User: What chemical problem does this site on the Knr4/Smi1-like domain-containing protein from Bacillaceae pose? I have its sequence and a 73-residue minibinder to start from.

Target: MTKNITLIEEILNIKFPTVYVQFVLNIYDLENKKFKFAMDDGGYKSNEVITFLNFEEQSDDYIVNVCKEEEHLQPNHLIPFARTEWEYDFICFYFENGRNQEPKIIYFSFDLYYESLEDSIFHIANSFDEFVHKLDEE

Starting binder: MFRIRRVYFEDEDYDLPFRVYSFRDDDGRIVFIVRPKKGVDLPYRIRFDPDTGEYVFRYRSDDRDYALDFRVR

Co-folded model of the target and the binder:
């Protein structure tokens, strides 16, 4: 389990936040759990229900595979870590200041990804620690 | 082409089972995209109101009829 995460960090060339790793490792039956939060970034408002991506190579929600499939995210310093109820939208780590720095937590809207990244990302939290305090289990 | 934007309904319930986006196409026409949640099938209609010059979305819920009105500004 911990060994698998280190391998994933090497594959993705990032350092996951320690709080995120601890949170994910402590959730029993992660793939069947849903979480909810509310957001409002400059008028982009929603109540979101999310499912975390996982670290199991055989899963349809394996984080490495999702990163590879969603080819537009990594060049923009985005690493998806949860799905929403809206197809192709993701909750992402945003490594704006480098892949070894604490990432922000953002909402990526595929429908708004037309002209620029700036139009498609909305702020949720400055860190995963802040984000996890906004989550409730559904 | 103009910037795509999300359209919000006035006094809206943020838990609606769909989202609406708008943009202008290359011919200058207003285009609306209605995106349902994954696996949701919705009856909806869009009508242009020539008296106000505005578009009206109509969404029918299970136990009541109502129209969700929005305006292009």
């Amino acid at each position: 389990m911990t060994k698998n995460i280190t391998l994933i960090e090497e594959i993705l060339n990032i350092k996951f936040p320690t709080v995120y790793v601890q949170f994910v490792l402590n959730i029993y039956d992660l793939e069947n759990k849903k979480f909810k939060f509310a957001m409002d970034d400059g008028g982009y408002k929603s109540n979101e229900v999310i499912t975390f991506l996982n670290f199991e190579e055989q899963s349809d929600d394996y984080i490495v595979n999702v990163c590879k499939e969603e080819e537009h995210l990594q060049p923009n310093h985005l690493i998806p870590f949860a799905r929403t109820e809206w197809e192709y939208d993701f909750i992402c780590f945003y490594f704006e200041n480098g892949r070894n720095q604490e990432p922000k937590i953002i909402y990526f809207s595929f429908d708004l990804y037309y002209e620029s990244l700036e139009d498609s990302i909305f702020h949720i939290a400055n860190s995963f620690d802040e984000f996890v305090h906004k989550l409730d289990e559904e | 082409m103009f910037r795509i934007r999300r359209v919000y309904f006035e006094d809206e319930d943020y838990d609606l089972p769909f989202r609406v986006y708008s943009f202008r196409d290359d011919d200058g026409r207003i285009v609306f995209i209605v995106r349902p949640k994954k696996g949701v099938d919705l009856p909806y209609r869009i009508r242009f109101d020539p008296d106000t010059g505005e578009y009206v979305f109509r969404y029918r819920s299970d136990d009541r009829d109502y129209a969700l009105d929005f305006r292009v500004r």

Expert: The surface mixes acidic and aromatic side chains, so a binder must accommodate charges that favor water alongside rings that favor burial. The target's E85, W86 and E87 form a loop near D89, while D111, E115 and D119 lie in helices. Every structure and outcome here is a computed prediction, untested by experiment.

User: The first variant makes the binder swaps Y8→R, R35→K and A67→E. Loop residue Y8 hydrogen-bonds to the target's G43 and K45 backbone, strand residue R35 pairs with target D111, and A67 makes no lasting contact. What happens?

Expert: The modelled interaction gets stronger, making this the baseline. R8 meets target Y44 and the G42 backbone, while E67 stays unengaged. K35 forms salt bridges with target D89 and D111, bonds to the E87 backbone and lies against W86. Lysine's compact charged tip may fit better among these acids, though the swaps share the credit.

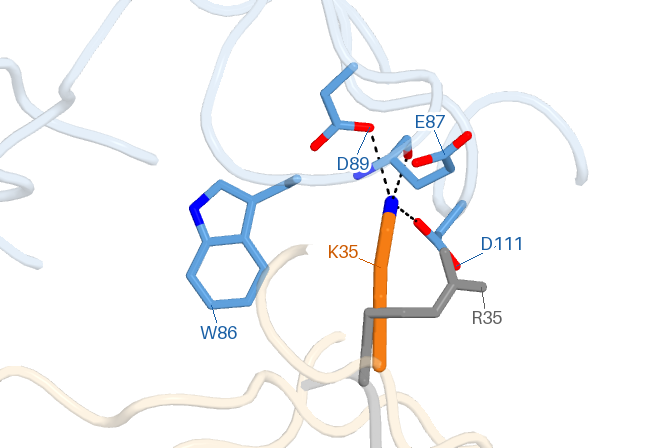
R35→K near target W86, E87, D89 and D111, with the old side chain gray, the new one orange and target residues blue. In every panel, a dashed line is a polar contact in that particular model; the discussion ignores those that don't recur across predictions.

User: What about R8→Y and K35→R, which undo two of those swaps, plus S61→Y at a noncontacting strand position?

Expert: It ranks lower. Y8 regains its backbone bonds, but R35 holds only target D111, and Y61 touches nothing. Losing lysine's wider network is a plausible cause.

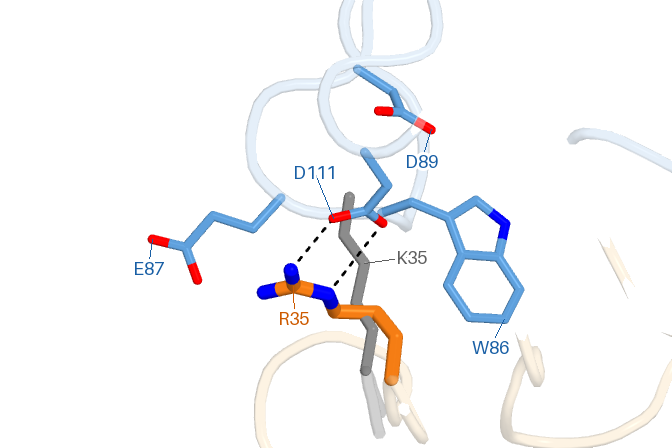
K35→R beside target W86, E87, D89 and D111.

User: Next come F18→L, Y21→H and K38→S. On a strand, F18 grazes target W86 and Y21 rests against D111 and L112. Loop residue K38 bonds to the target's T84 and E85 backbone and lies along E85 to E87.

Expert: This ranks far lower, with no reliable placement of the binder. All three side chains shrink, which may remove too much contact surface.

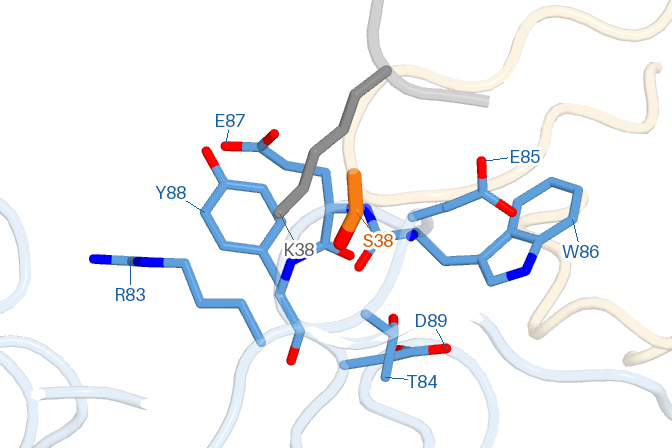
K38→S, laid onto the earlier design's pose, beside target R83 through D89.

User: And Y14→P in a loop with F23→Y in a strand? Neither old residue consistently touches the target in the baseline.

Expert: The variant ranks higher, and both swaps carry forward. P14 settles against target S46 and N47 and makes a backbone hydrogen bond with N47, while Y23 remains out of contact. Proline restricts backbone motion and may hold the loop in a suitable shape, although it is not tested alone.

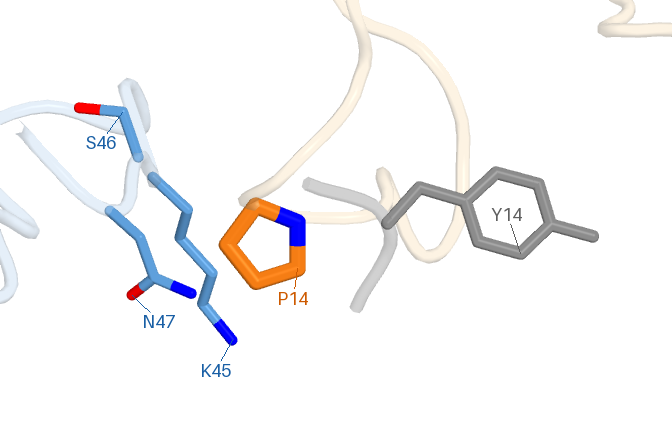
Y14→P near target K45, S46 and N47, with the old binder laid onto the new pose.

User: Take R19→K, P36→A and D69→R. Strand residue R19 pairs with target E48 and D89, lies against W86 and hydrogen-bonds to Y107. P36 skims W86, and D69 is uninvolved.

Expert: The ranking is essentially unchanged, so the baseline stays. K19 gives up E48 but keeps the other partners, A36 still skims W86, and R69 adds no contact. Binder R6 and R8 now reach target D41, perhaps offsetting the loss.

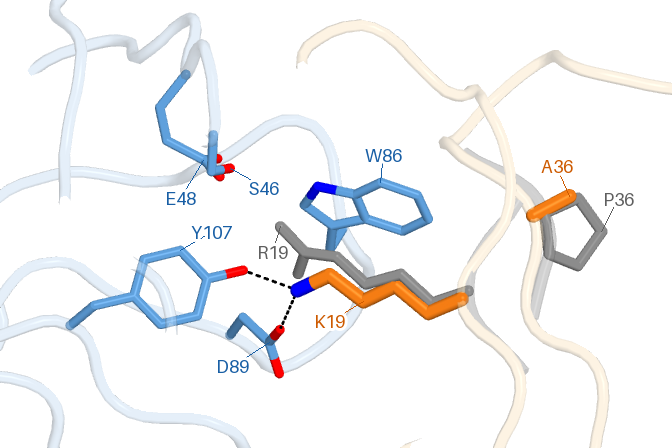
R19→K and P36→A with target S46, E48, W86, D89 and Y107.

User: How do F18→V and R45→G fare? F18 only brushes target W86, and the binder's R45 sits in a strand without target partners.

Expert: The modelled interaction gets weaker. V18 still brushes W86, but binder I4 and K35 lose their close fit against target E115 and E87, respectively. A smaller side chain at 18 or a flexible glycine in a strand could loosen the binder's fold.

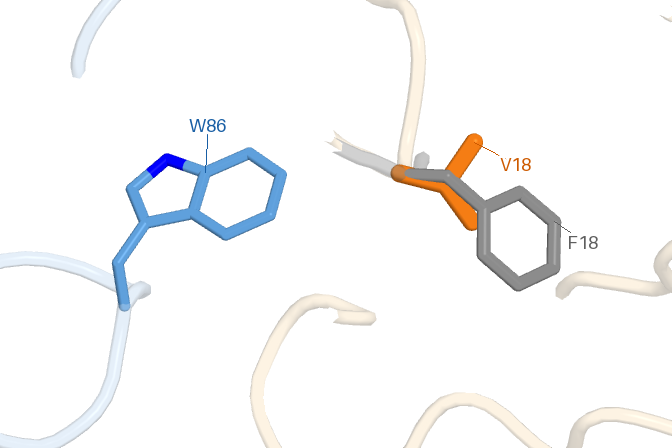
F18→V next to target W86.

User: Consider R8→W and K35→M. R8 has no persistent partner in this baseline, while K35 bridges target D89 and D111.

Expert: The ranking drops steeply. W8 lies against target Y44, but M35 only skims W86 and D111. Methionine resembles lysine in shape but has no charge, so the missing salt bridges are the likely cost.

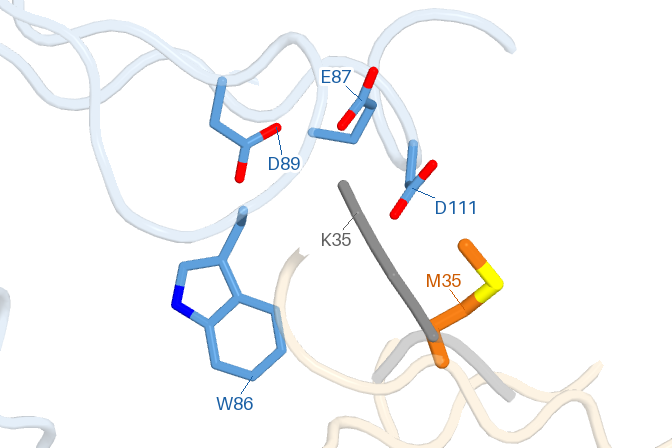
K35→M among target W86, E87, D89 and D111.

User: What if R6→F accompanies R8→E? R6 lightly touches target L112, and its loop neighbor R8 has no regular contact.

Expert: That ranks much lower, and no dependable complex emerges. The old contacts explain little, but replacing two positive charges with a ring and an acid probably suits an acidic target poorly.

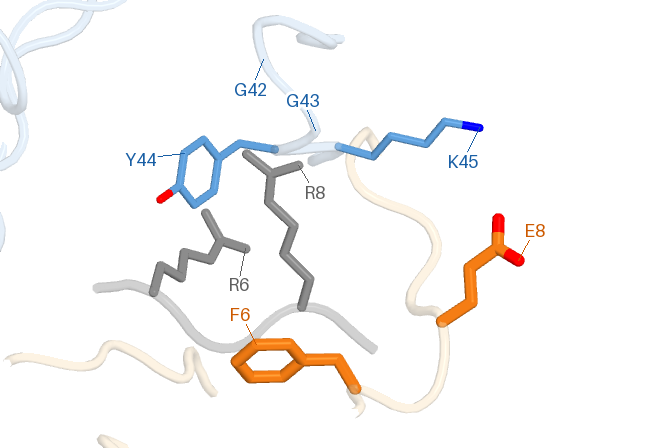
R6→F and R8→E, laid onto the earlier design's pose, near target G42, G43, Y44 and K45.

User: Suppose R6→F, again replacing that light L112 contact, comes with E12→K at a free loop position.

Expert: The modelled interaction gets much weaker. F6 finds target Y44 and K12 finds nothing, while binder P14 and D15 lose their hydrogen bonds to target N47. The loop seems to be displaced. Both variants with F6 fare badly, though neither isolates it.

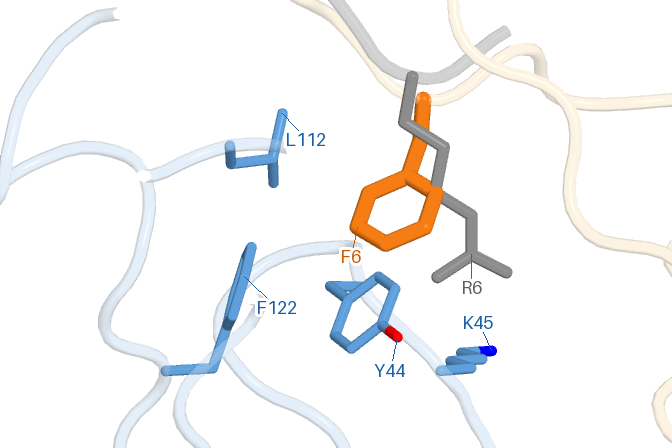
R6→F with target Y44, K45, L112 and F122.

User: Now E12→Q, P17→F and F18→Y. E12 is unpaired, and P17 and F18 just graze target W86.

Expert: This variant ranks far lower and has no trustworthy placement. Such faint contacts do not explain it, but losing proline's rigidity and adding bulk might distort the turn into the strand.

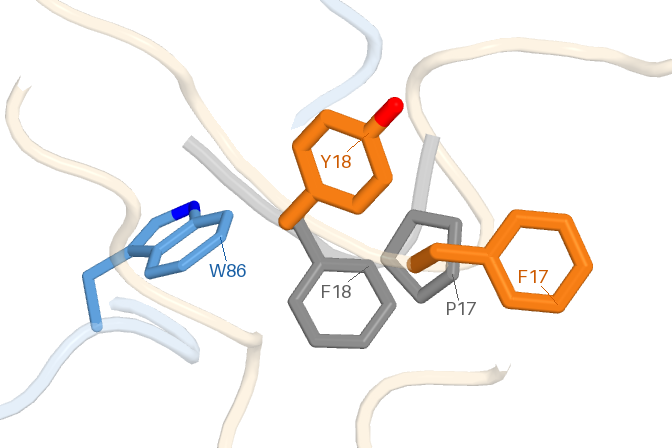
P17→F and F18→Y beside target W86.

User: What of the loop swaps R3→E and D15→Q? R3 lies against target E115, and D15 hydrogen-bonds to target N47.

Expert: The modelled interaction gets considerably weaker. Neither new residue holds a contact, and binder I4 also lets go of E115. Glutamate is probably repelled by the target's E115 and D119, while the longer, neutral glutamine may miss N47.

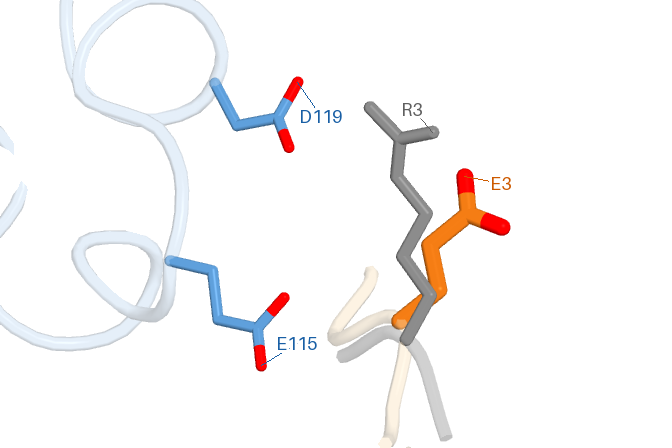
R3→E near target E115 and D119.

User: Then there are I4→T and K37→L, both in loops. I4 rests against target E115 with a backbone hydrogen bond, and K37 pairs with target E85 and lies against W86.

Expert: The variant falls far down the ranking, with its position on the target unresolved. Leucine cannot form a salt bridge, and threonine offers less nonpolar surface, so both ends of the interface may suffer.

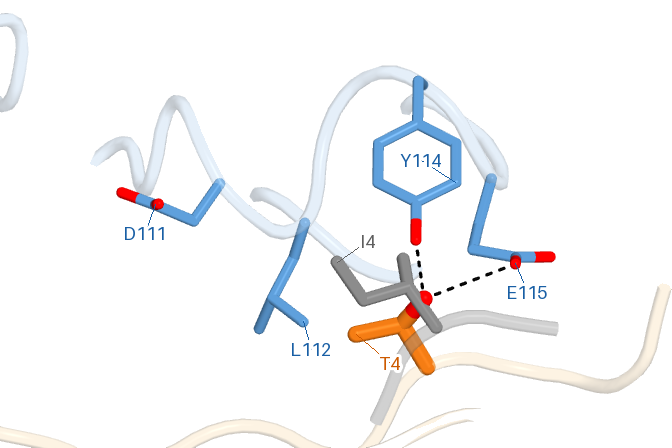
I4→T with target D111, L112, Y114 and E115.

User: How about R19→Y, K35→R and K38→R? R19 and K35 both pair with target D89, and K38 follows the target's T84 to E87 loop.

Expert: It ranks far lower, without a credible bound arrangement. Tyrosine removes a charge beside D89, and arginine's broader tip may fit poorly where the lysines sit. That agrees with the earlier K35→R variant, but the effects cannot be separated.

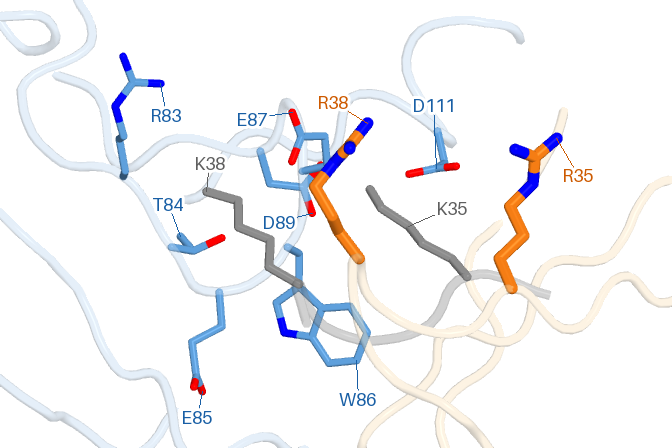
K35→R and K38→R, laid onto the earlier design's pose, near target R83 through E87, D89 and D111.

User: What happens with R19→K and V20→I? R19 contacts target E48, W86, D89 and Y107, while its strand neighbor V20 has no target partner.

Expert: The modelled interaction gets stronger, and this becomes the baseline. As before, K19 keeps all those partners except E48, and binder R6 and R8 reach target D41. I20 makes no target contact. Since the earlier K19 variant merely ties, isoleucine may help by supporting the fold, or that variant's other swaps may mask a benefit of lysine.

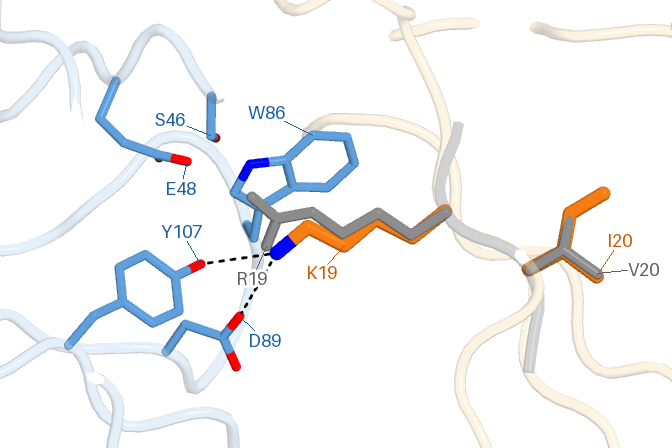
R19→K and V20→I with target S46, E48, W86, D89 and Y107.

User: Try F18→V with D41→E. F18 still grazes target W86, and the binder's own D41 is a noncontacting loop residue.

Expert: It ranks much lower, and the binder cannot be placed with confidence. Target contacts offer no clear explanation, so F18 may have a structural role.

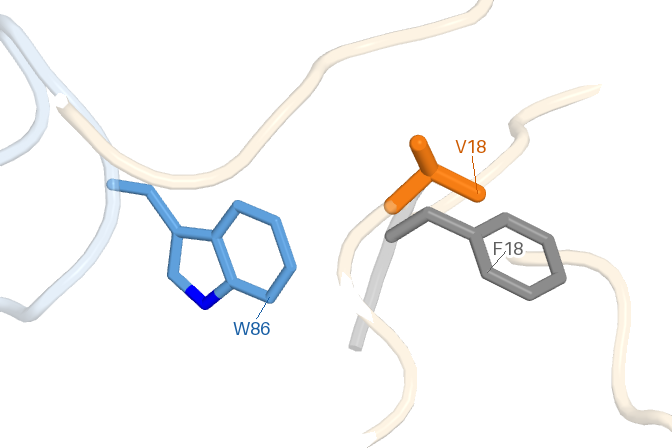
F18→V beside target W86.

User: And F18→V, at that same light W86 contact, with Y44→E? The binder's Y44 lies in a strand and does not engage the target.

Expert: Again the ranking is far lower, with no well-defined complex. Every variant replacing F18 loses ground, which suggests its ring supports the binder's shape, although other swaps always accompany it.

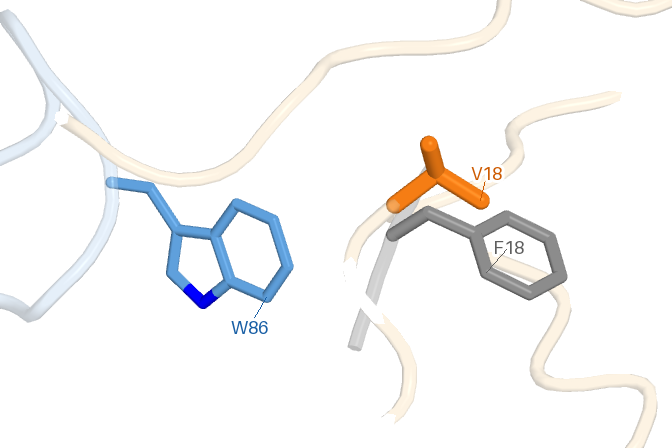
F18→V and target W86.

User: What about K35→D and K38→F? K35 bridges target D89 and D111, and K38 lies along the target's E85 to E87.

Expert: This ranks far below the baseline, and the binder's placement is uncertain. Aspartate would face like charges, while phenylalanine removes a positive charge beside the acidic loop, so both probably conflict with the site.

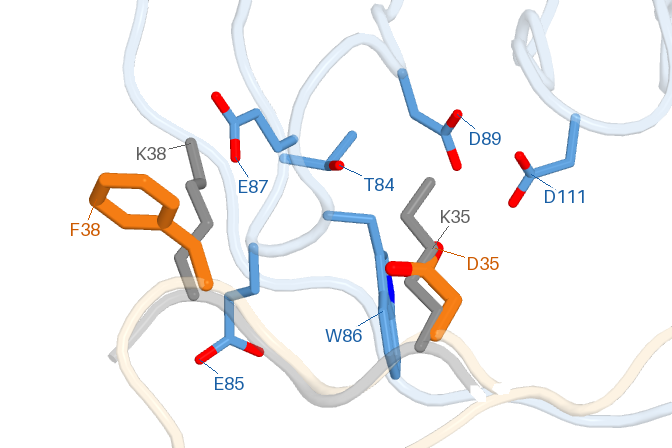
K35→D and K38→F near target T84 through E87, D89 and D111.

User: Which design comes out best, and what does this target want?

Expert: The best carries Y8→R, Y14→P, R19→K, V20→I, F23→Y, R35→K and A67→E. It ranks far higher than the start, with a confidently predicted interface.

Final binder: MFRIRRVRFEDEDPDLPFKIYSYRDDDGRIVFIVKPKKGVDLPYRIRFDPDTGEYVFRYRSDDRDYELDFRVR

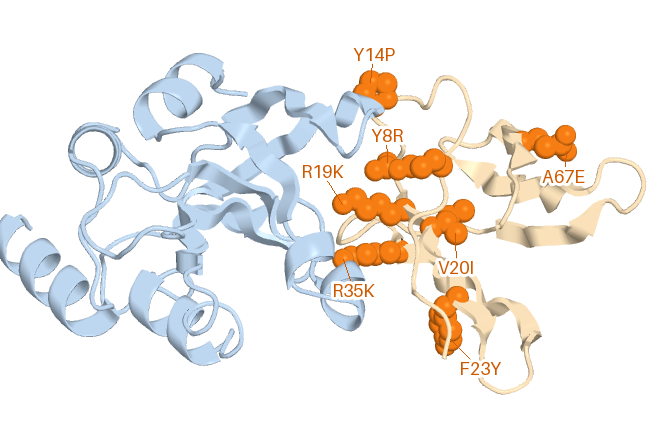
The whole final complex, with the target pale blue, the binder pale orange and side chains that differ from the start as orange spheres.

The predictions favor lysines around the target's W86, where their carbon chains can meet the ring and their tips can reach polar partners. Binder K35 bridges target D89 and D111, K19 reaches D89 and Y107 (arginine also serves here), K37 pairs with E85, and K38 follows the loop backbone.

Toward the edges, they favor arginine at binder position 3 for target E115 and D119, and at 6 and 8 for target D41. Binder I4 supplies a nonpolar side chain against target E115, Y21 a ring against D111 and L112, and P14 and D15 hydrogen bonds to N47.

They disfavor acidic or neutral replacements for those positive residues, arginine at 35, and replacing F18 despite its slight contact. Because the swaps come in groups, these patterns are better supported than any claim about a single residue.